# Side-chain swaps in an antibody Fv against a Cytophagia MarR family regulator

The surface this Fv covered on its target, a MarR family transcriptional regulator from Cytophagia, had two kinds of chemistry. One part was largely helical and rich in aspartate and glutamate. Beside it, loops and strands presented aromatic and other hydrophobic side chains.

Target sequence: MSDEEFDVMDELYFVQPFDYLIEELEMTASELKEVLRGLLKRGWIKCFYNMNDEVFEDQLDFENAFQDYYYLATKTGLLAHNGR

Starting Fv: VH: QVQLVQSGAEVKKPGASVKVSCKASGYTFTNYFMNWVRQAPRQGLEWMGMIQPKYGGTRYAQKFKDRVTMTRDTSTSTVYMELSSLRSEDTAVYYCARLLGPSSRKSGDYWGQGTLVTVSS VL: DIVMTQTPLSLSVTPGQPASISCRSSESLDESDGNSLLYWYLHKPGQPPQLLIYLISNRYSGVPDRFSGSGSGTDFTLKISRVEAEDVGVYYCMQVGNMTITFGGGTKVEIK

Here is the predicted structure of the unmutated complex.
Amino acid sequence: MSDEEFDVMDELYFVQPFDYLIEELEMTASELKEVLRGLLKRGWIKCFYNMNDEVFEDQLDFENAFQDYYYLATKTGLLAHNGR
Amino acid sequence: QVQLVQSGAEVKKPGASVKVSCKASGYTFTNYFMNWVRQAPRQGLEWMGMIQPKYGGTRYAQKFKDRVTMTRDTSTSTVYMELSSLRSEDTAVYYCARLLGPSSRKSGDYWGQGTLVTVSS
Amino acid sequence: DIVMTQTPLSLSVTPGQPASISCRSSESLDESDGNSLLYWYLHKPGQPPQLLIYLISNRYSGVPDRFSGSGSGTDFTLKISRVEAEDVGVYYCMQVGNMTITFGGGTKVEIK
Repeated sequence: MSDEEFDVMDELYFVQPFDYLIEELEMTASELKEVLRGLLKRGWIKCFYNMNDEVFEDQLDFENAFQDYYYLATKTGLLAHNGR
Repeated sequence: QVQLVQSGAEVKKPGASVKVSCKASGYTFTNYFMNWVRQAPRQGLEWMGMIQPKYGGTRYAQKFKDRVTMTRDTSTSTVYMELSSLRSEDTAVYYCARLLGPSSRKSGDYWGQGTLVTVSS
Repeated sequence: DIVMTQTPLSLSVTPGQPASISCRSSESLDESDGNSLLYWYLHKPGQPPQLLIYLISNRYSGVPDRFSGSGSGTDFTLKISRVEAEDVGVYYCMQVGNMTITFGGGTKVEIK
């Protein structure tokens, strides 16, 4: 897990919108998108349309909708984060 | 400087509704959850729910889910909590709060001054 | 929803003596959907709650080092090494996880 991935996972113990992560981590949208793409591909995070409705894999449009999603660490992701 | 300023105390009759406001300043309003927490006399703190102001998405505690509605006005950086079908047990001090996030980089723990709501016949 | 149970309900302490407050969760916070955070608050009447400890053991800004937190799994503890007059109030643990927040029932700390 890279330093940037670690920092993003720190914030995702609780569900967070994209713009929160930008402000707290002082990352550009492009930098954060790359990190989130990697985390999502590894199954370490999941996406939500809103606080209650998860975006499942067959509905996921990360490349176009990533700024509008909420993000949350998965159990697998937190185990990888804590093992660092 | 983050400030959360709540509306004034209210007195209500059973069966009425109350709407408490919380005006935020000193930070990017739309990027952070706002929580509502209450404390009835001689009782503990109770979390009522939260709202994400950018989209208006809400999550309510099961106890309040059928009676609470949280809304916001992004043009005034204000959140609202409305509690309906009031009972005497709803007499409490109601707080809005922006709670400390998991990372402490720019986060802080900020609470409004509290709003006393009294429900009496 | 996770239930947080605090003991004791009240505690009467001689000034300068230690105090210990326990908080127990109904599910392991290590085994829940991995997203639970554990905080400690002090609430004095007429004031908003004050954060003391975040992430189990970290002191919030301005909190004296006589306050410490520890624990894992289902069992968490707040300790005050030497209770002072300004420490009087009701202490709450708070769990944050998976889009919900739960407070413990509170522990009242008084001076004898």

Binder residues are tagged HC (heavy chain) or LC (light chain), and untagged residues belong to the target. Numbering runs sequentially along each chain, with no antibody scheme. All structures and binding changes here were computed, and none was checked by experiment.

## Step 1: HC F33L

As a result of HC F33L, predicted affinity fell below that of the start. In CDR-H1, HC Phe33 had rested against the target's hydrophobic Phe14, Val15 and Met51. Leucine could not be placed with confidence, so I can only infer that it covered this patch less well than a broad ring. The start remained the running best.

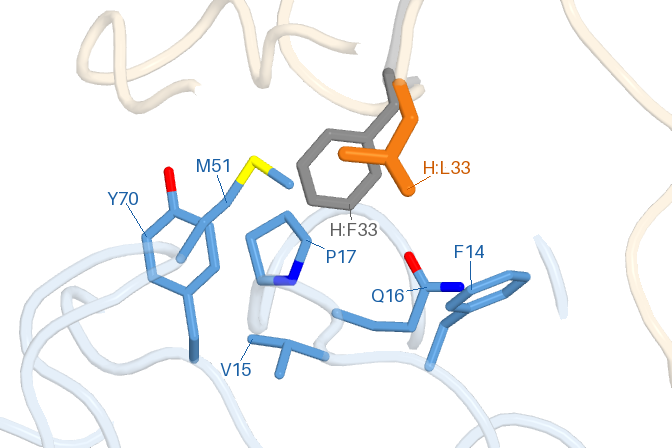
HC F33L near target Phe14, Val15 and Met51, with the old side chain gray, the new one orange and target residues blue. Here and below, any dashes link polar atoms that lie close in one sampled model; the text follows the consensus of the predictions, so the two can differ.

## Step 2: HC S107T

Next to the running best, the HC S107T variant was predicted to bind worse. HC Ser107 in CDR-H3 had hydrogen-bonded to Glu24 on a target helix. Threonine keeps the hydroxyl, but its extra methyl may have hindered that bond, although its modelled position was too uncertain to tell. Serine stayed.

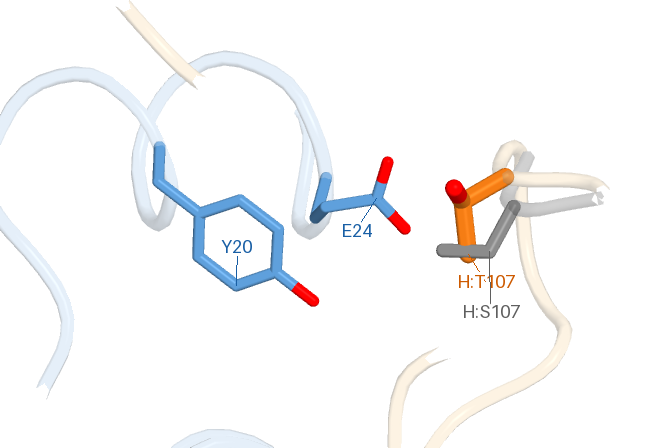
HC S107T with target Tyr20 and Glu24.

## Step 3: HC Q52D

Let's talk about HC Q52D. It helped predicted binding by a wide margin. HC Gln52 in CDR-H2 had simply leaned on target Tyr70. Aspartate kept that contact, added a hydrogen bond to the tyrosine and also met Met51. HC Phe33 now reached Tyr70 too, while HC Ser103 and HC Lys106 lost their packing against Glu11 and Glu26, respectively.

A carboxylate is a good acceptor for a tyrosine hydroxyl, and the shorter side chain probably let its neighbors settle closer. This became the running best.

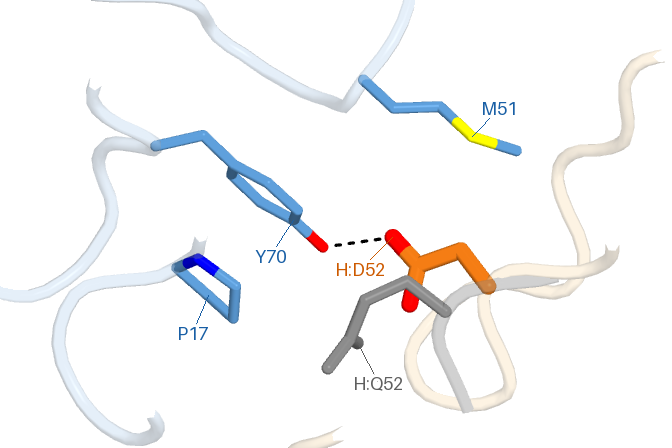
HC Q52D among target Pro17, Met51 and Tyr70.

## Step 4: LC D30R

Compared with the running best, LC D30R produced about equivalent modelled binding. Neither residue held a steady target contact from this CDR-L1 position, which may be why reversing the charge mattered so little. Elsewhere, HC Lys106 regained its packing against Glu26. The swap was not kept.

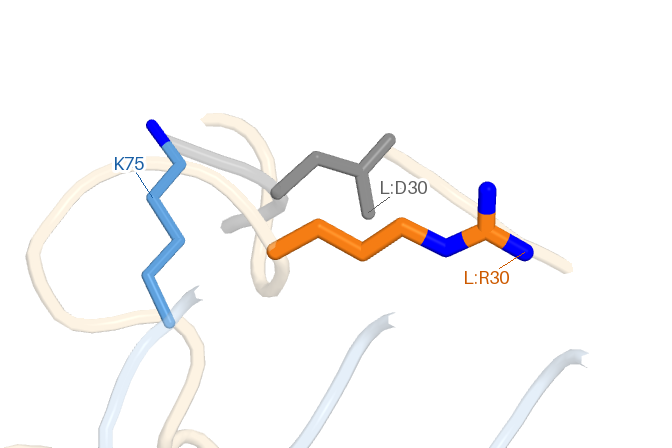
LC D30R shown with target Lys75.

## Step 5: HC D52W

HC D52W was likely a major setback, going by the prediction. It removed the aspartate that hydrogen-bonded to Tyr70 and nestled against Met51, and no reliable placement emerged for tryptophan. With aspartate also ahead of glutamine, my reading is that this spot suited a short acceptor and had little room for an indole. Aspartate stayed.

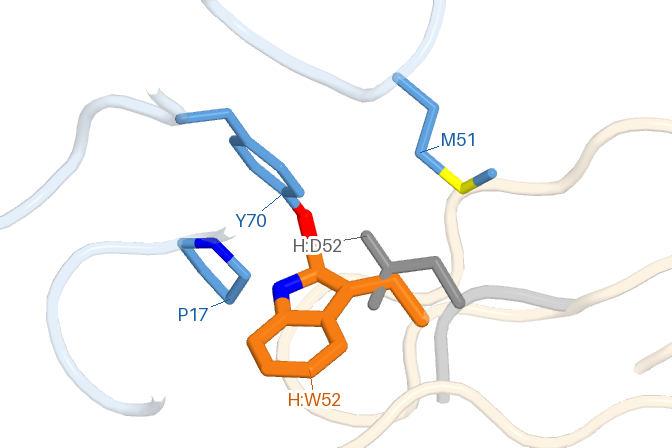
HC D52W with target Pro17, Met51 and Tyr70.

## Step 6: HC F33I

Looking at HC F33I, the computed binding verdict was unfavorable. Isoleucine still touched Phe14 and Met51 but lost the ring's contacts with Val15 and Tyr70. New interactions from LC Asn35 to Leu78 and the Ala73 backbone, and from LC Met99 to Phe48, did not compensate. Both aliphatic replacements had now fallen short, suggesting that the patch needed the reach of a flat ring. Phenylalanine was retained.

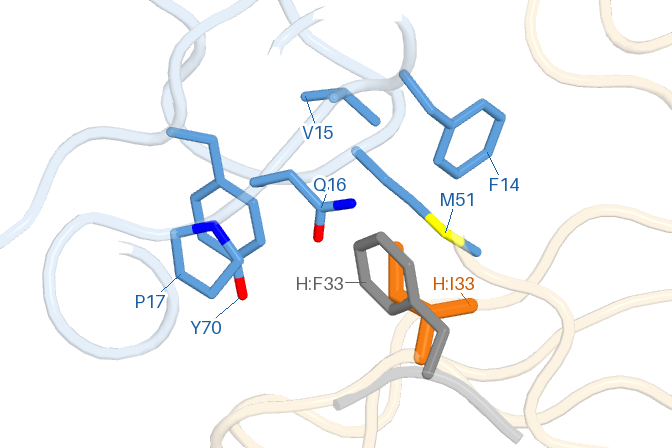
HC F33I beside target Phe14, Val15, Met51 and Tyr70.

## Step 7: HC P102G and HC S103F

With HC P102G and HC S103F together, predicted affinity increased. At HC position 102 in CDR-H3, glycine only grazed Asp10, Glu11 and Tyr20, as proline had. HC Phe103 gave up the serine's hydrogen bond to Glu11, lay against Asp10 and Tyr13, and made a backbone-to-backbone hydrogen bond with Asp10. HC Ser104 gained hydrogen bonds to Glu24 and, through its own backbone, to Glu11, while HC Lys106 settled against Glu26.

Glycine may have freed the loop while the ring added buried surface, but neither swap was tried alone, so the credit belongs to the pair. Both were carried forward.

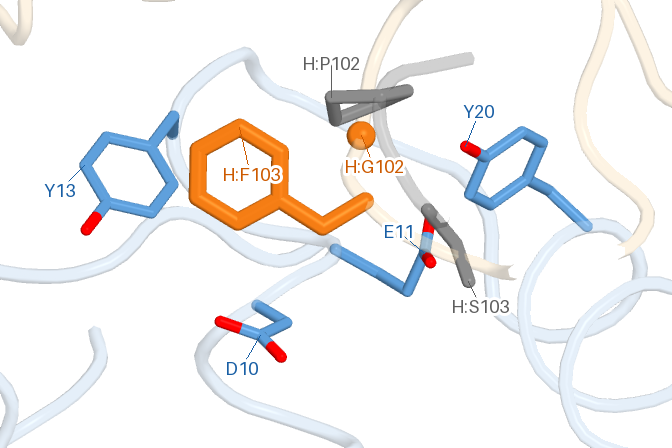
HC P102G and HC S103F with target Asp10, Glu11, Tyr13 and Tyr20.

## Step 8: HC K54R and HC K106V

Next to the running best, the variant with HC K54R and HC K106V bound worse in the model. HC Arg54 in CDR-H2 preserved the salt bridge to Asp19. In CDR-H3, HC Val106 lost the lysine's salt bridge and packing with Glu26 and merely brushed Glu24. The backbone of HC Ser107 also let go of Glu24, although HC Asn31 and LC Met99 gained some packing.

Removing a positive charge beside this acidic stretch is the likelier cause, but the pairing leaves that unproven. Neither swap was kept.

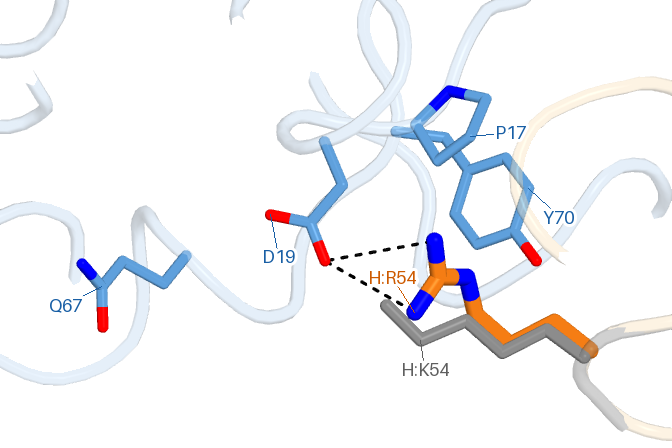
HC K54R near target Pro17, Asp19, Gln67 and Tyr70.

## Step 9: HC S104T

Now for HC S104T, which hurt predicted binding. Serine had linked Glu11 and Glu24, whereas threonine engaged only Glu11. HC Phe103 lost its hold on Asp10, and HC Asp52 its contact with Met51. Gains from HC Leu100 to Phe14 and Gln16, and from the HC Gly102 backbone to Tyr20, did not make up the difference. The branched side chain seems to have shifted the loop into a poorer fit, and serine stayed.

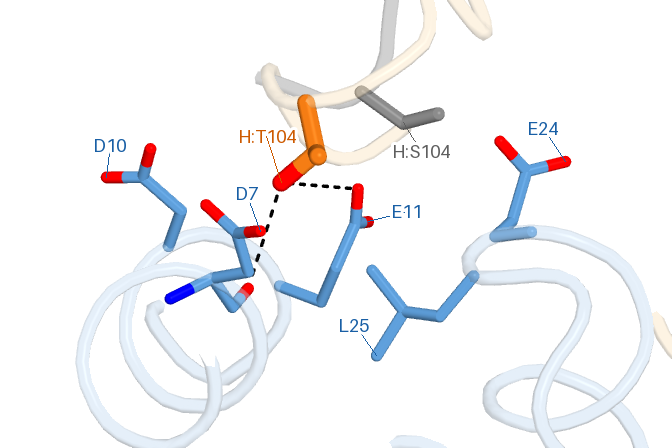
HC S104T among target Asp7, Asp10, Glu11, Glu24 and Leu25.

## Step 10: HC G101Y

HC G101Y was likely an improvement, according to the computation. This CDR-H3 glycine had only skimmed Glu11, Phe14, Gln16 and Tyr20, while tyrosine sat against Phe14. HC Asn31 gained contact with Tyr20 and the HC Thr58 backbone bonded to Asn52, though HC Ser104 lost its backbone bond to Glu11. The ring plausibly filled spare room beside an aromatic target residue. It joined the running best.

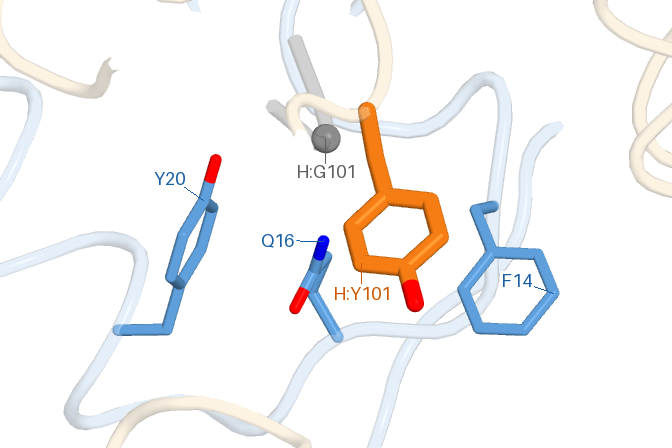
HC G101Y with target Phe14, Gln16 and Tyr20.

## Step 11: HC K106R

For HC K106R, the predicted binding verdict was neutral. Arginine kept the Glu26 salt bridge and the packing along Glu24 and Glu26. A hydrogen bond to the Glu23 backbone gave way to one from its own backbone to Glu24. Either long cation apparently served here, and lysine remained.

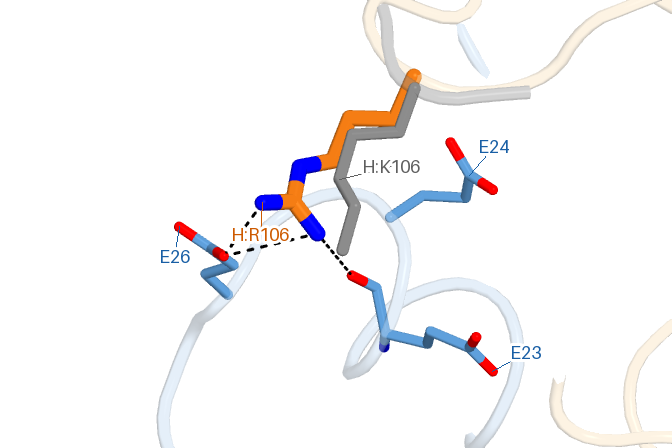
HC K106R beside target Glu23, Glu24 and Glu26.

## Step 12: HC G102S and HC K106R

After HC G102S and HC K106R, computed affinity held about level. HC Ser102 touched and hydrogen-bonded to Glu11, where glycine had made only glancing contact with Asp10 and Tyr13. HC Arg106 again paired with Glu26. Since arginine alone had been neutral, serine seemed to add little, perhaps because its bond only replaced one to water. Neither swap was adopted.

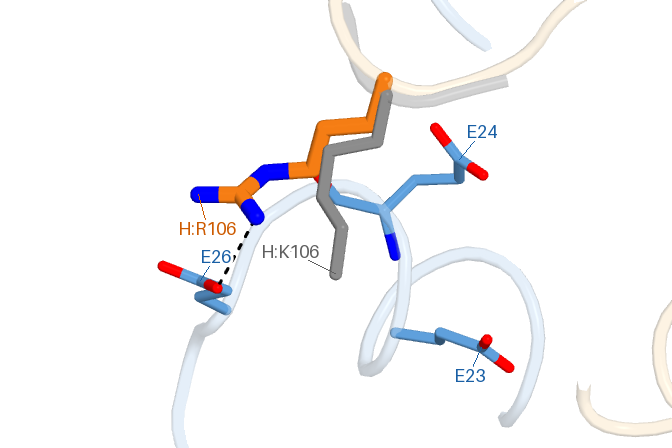
The HC K106R part of the pair, with target Glu23, Glu24 and Glu26.

## Step 13: LC G34H

Beside the running best, the LC G34H variant was expected to bind about equally well. LC Gly34 in CDR-L1 had shared a main-chain hydrogen bond with Ala73 on a target strand. Histidine leaned on Leu72 instead, and HC Ser104 picked up a bond to Tyr20. It looked like an even trade, and glycine stayed.

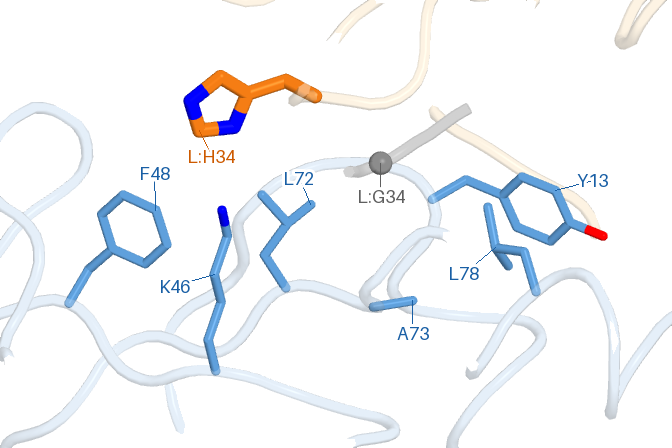
LC G34H near target Tyr13, Leu72, Ala73 and Leu78.

## Step 14: HC Y55F

Consider HC Y55F. It left predicted binding essentially unchanged. The CDR-H2 tyrosine had touched and hydrogen-bonded to Asn50, while phenylalanine, lacking the hydroxyl, rested on Tyr70. Aromatic contact may have offset the lost bond. Tyrosine was retained.

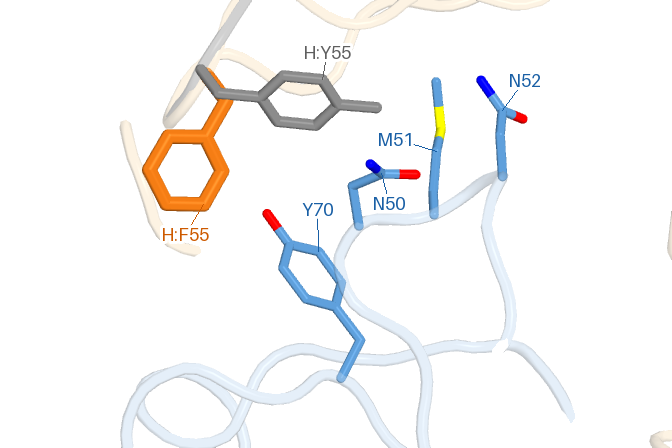
HC Y55F with target Asn50, Met51, Asn52 and Tyr70.

## Step 15: HC N31S

HC N31S, compared with the running best, produced similar modelled binding. The CDR-H1 asparagine had bonded to Glu23 and the Asp19 backbone while lying against Asp19 and Tyr20. Serine kept only the Asp19 packing. HC Phe33 also lost Val15, HC Arg105 lost its salt bridge to Asp7, and HC Ser104 rearranged its glutamate contacts. These changes do not explain the level result. Asparagine stayed.

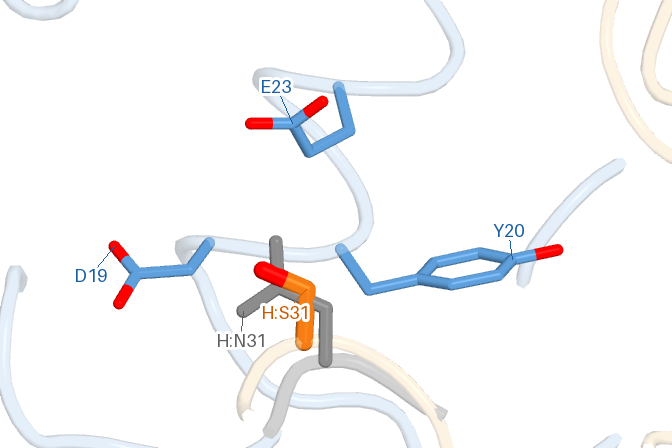
HC N31S beside target Asp19, Tyr20 and Glu23.

## Step 16: LC G34V

LC G34V was likely a wash for predicted binding. Valine lost the main-chain bond to Ala73 and found no lasting contact in its place. Together with the histidine result, this suggested that the bond contributed little. The swap was not carried forward.

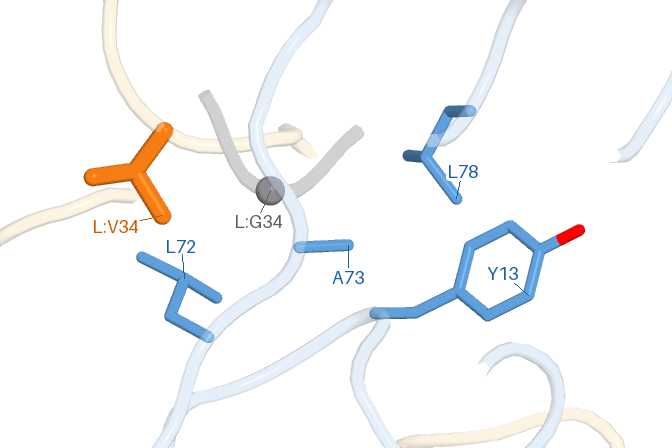
LC G34V with target Tyr13, Leu72, Ala73 and Leu78.

## The overall best: HC Q52D, G101Y, P102G and S103F

The best design carried these four HC swaps and an unchanged LC. It was predicted to bind far better than the start, and its interface was modelled with confidence.

Final Fv: VH: QVQLVQSGAEVKKPGASVKVSCKASGYTFTNYFMNWVRQAPRQGLEWMGMIDPKYGGTRYAQKFKDRVTMTRDTSTSTVYMELSSLRSEDTAVYYCARLLYGFSRKSGDYWGQGTLVTVSS VL: DIVMTQTPLSLSVTPGQPASISCRSSESLDESDGNSLLYWYLHKPGQPPQLLIYLISNRYSGVPDRFSGSGSGTDFTLKISRVEAEDVGVYYCMQVGNMTITFGGGTKVEIK

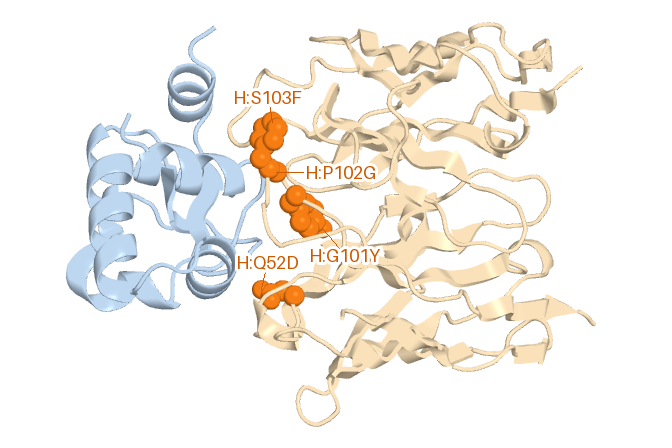
The whole final complex, with the target pale blue, the binder pale orange and side chains that differ from the start as orange spheres.

## What this target wants from a binder

Over the hydrophobic loops, the predictions favored aromatic rings. HC Phe33 spanned Phe14, Val15, Met51 and the strand residue Tyr70, and HC Tyr101 added cover on Phe14. HC Phe103, favored as a pair with HC Gly102, lay against Tyr13 and Asp10. The strongest preference was for a short hydrogen-bond acceptor, HC Asp52, facing Tyr70.

Along the acidic surface, they favored small, unbranched serines at HC positions 104 and 107, and lysine or arginine at HC position 106 opposite Glu26. HC Lys54 paired with Asp19, though removing that charge was never tested.

The changes to avoid, on these predictions, were bulk at HC position 52, leucine or isoleucine at HC position 33, threonine at either of those serines and, less certainly, loss of charge at HC position 106. HC positions 31 and 55 and LC positions 30 and 34 tolerated the swaps tried, but offered no predicted gain.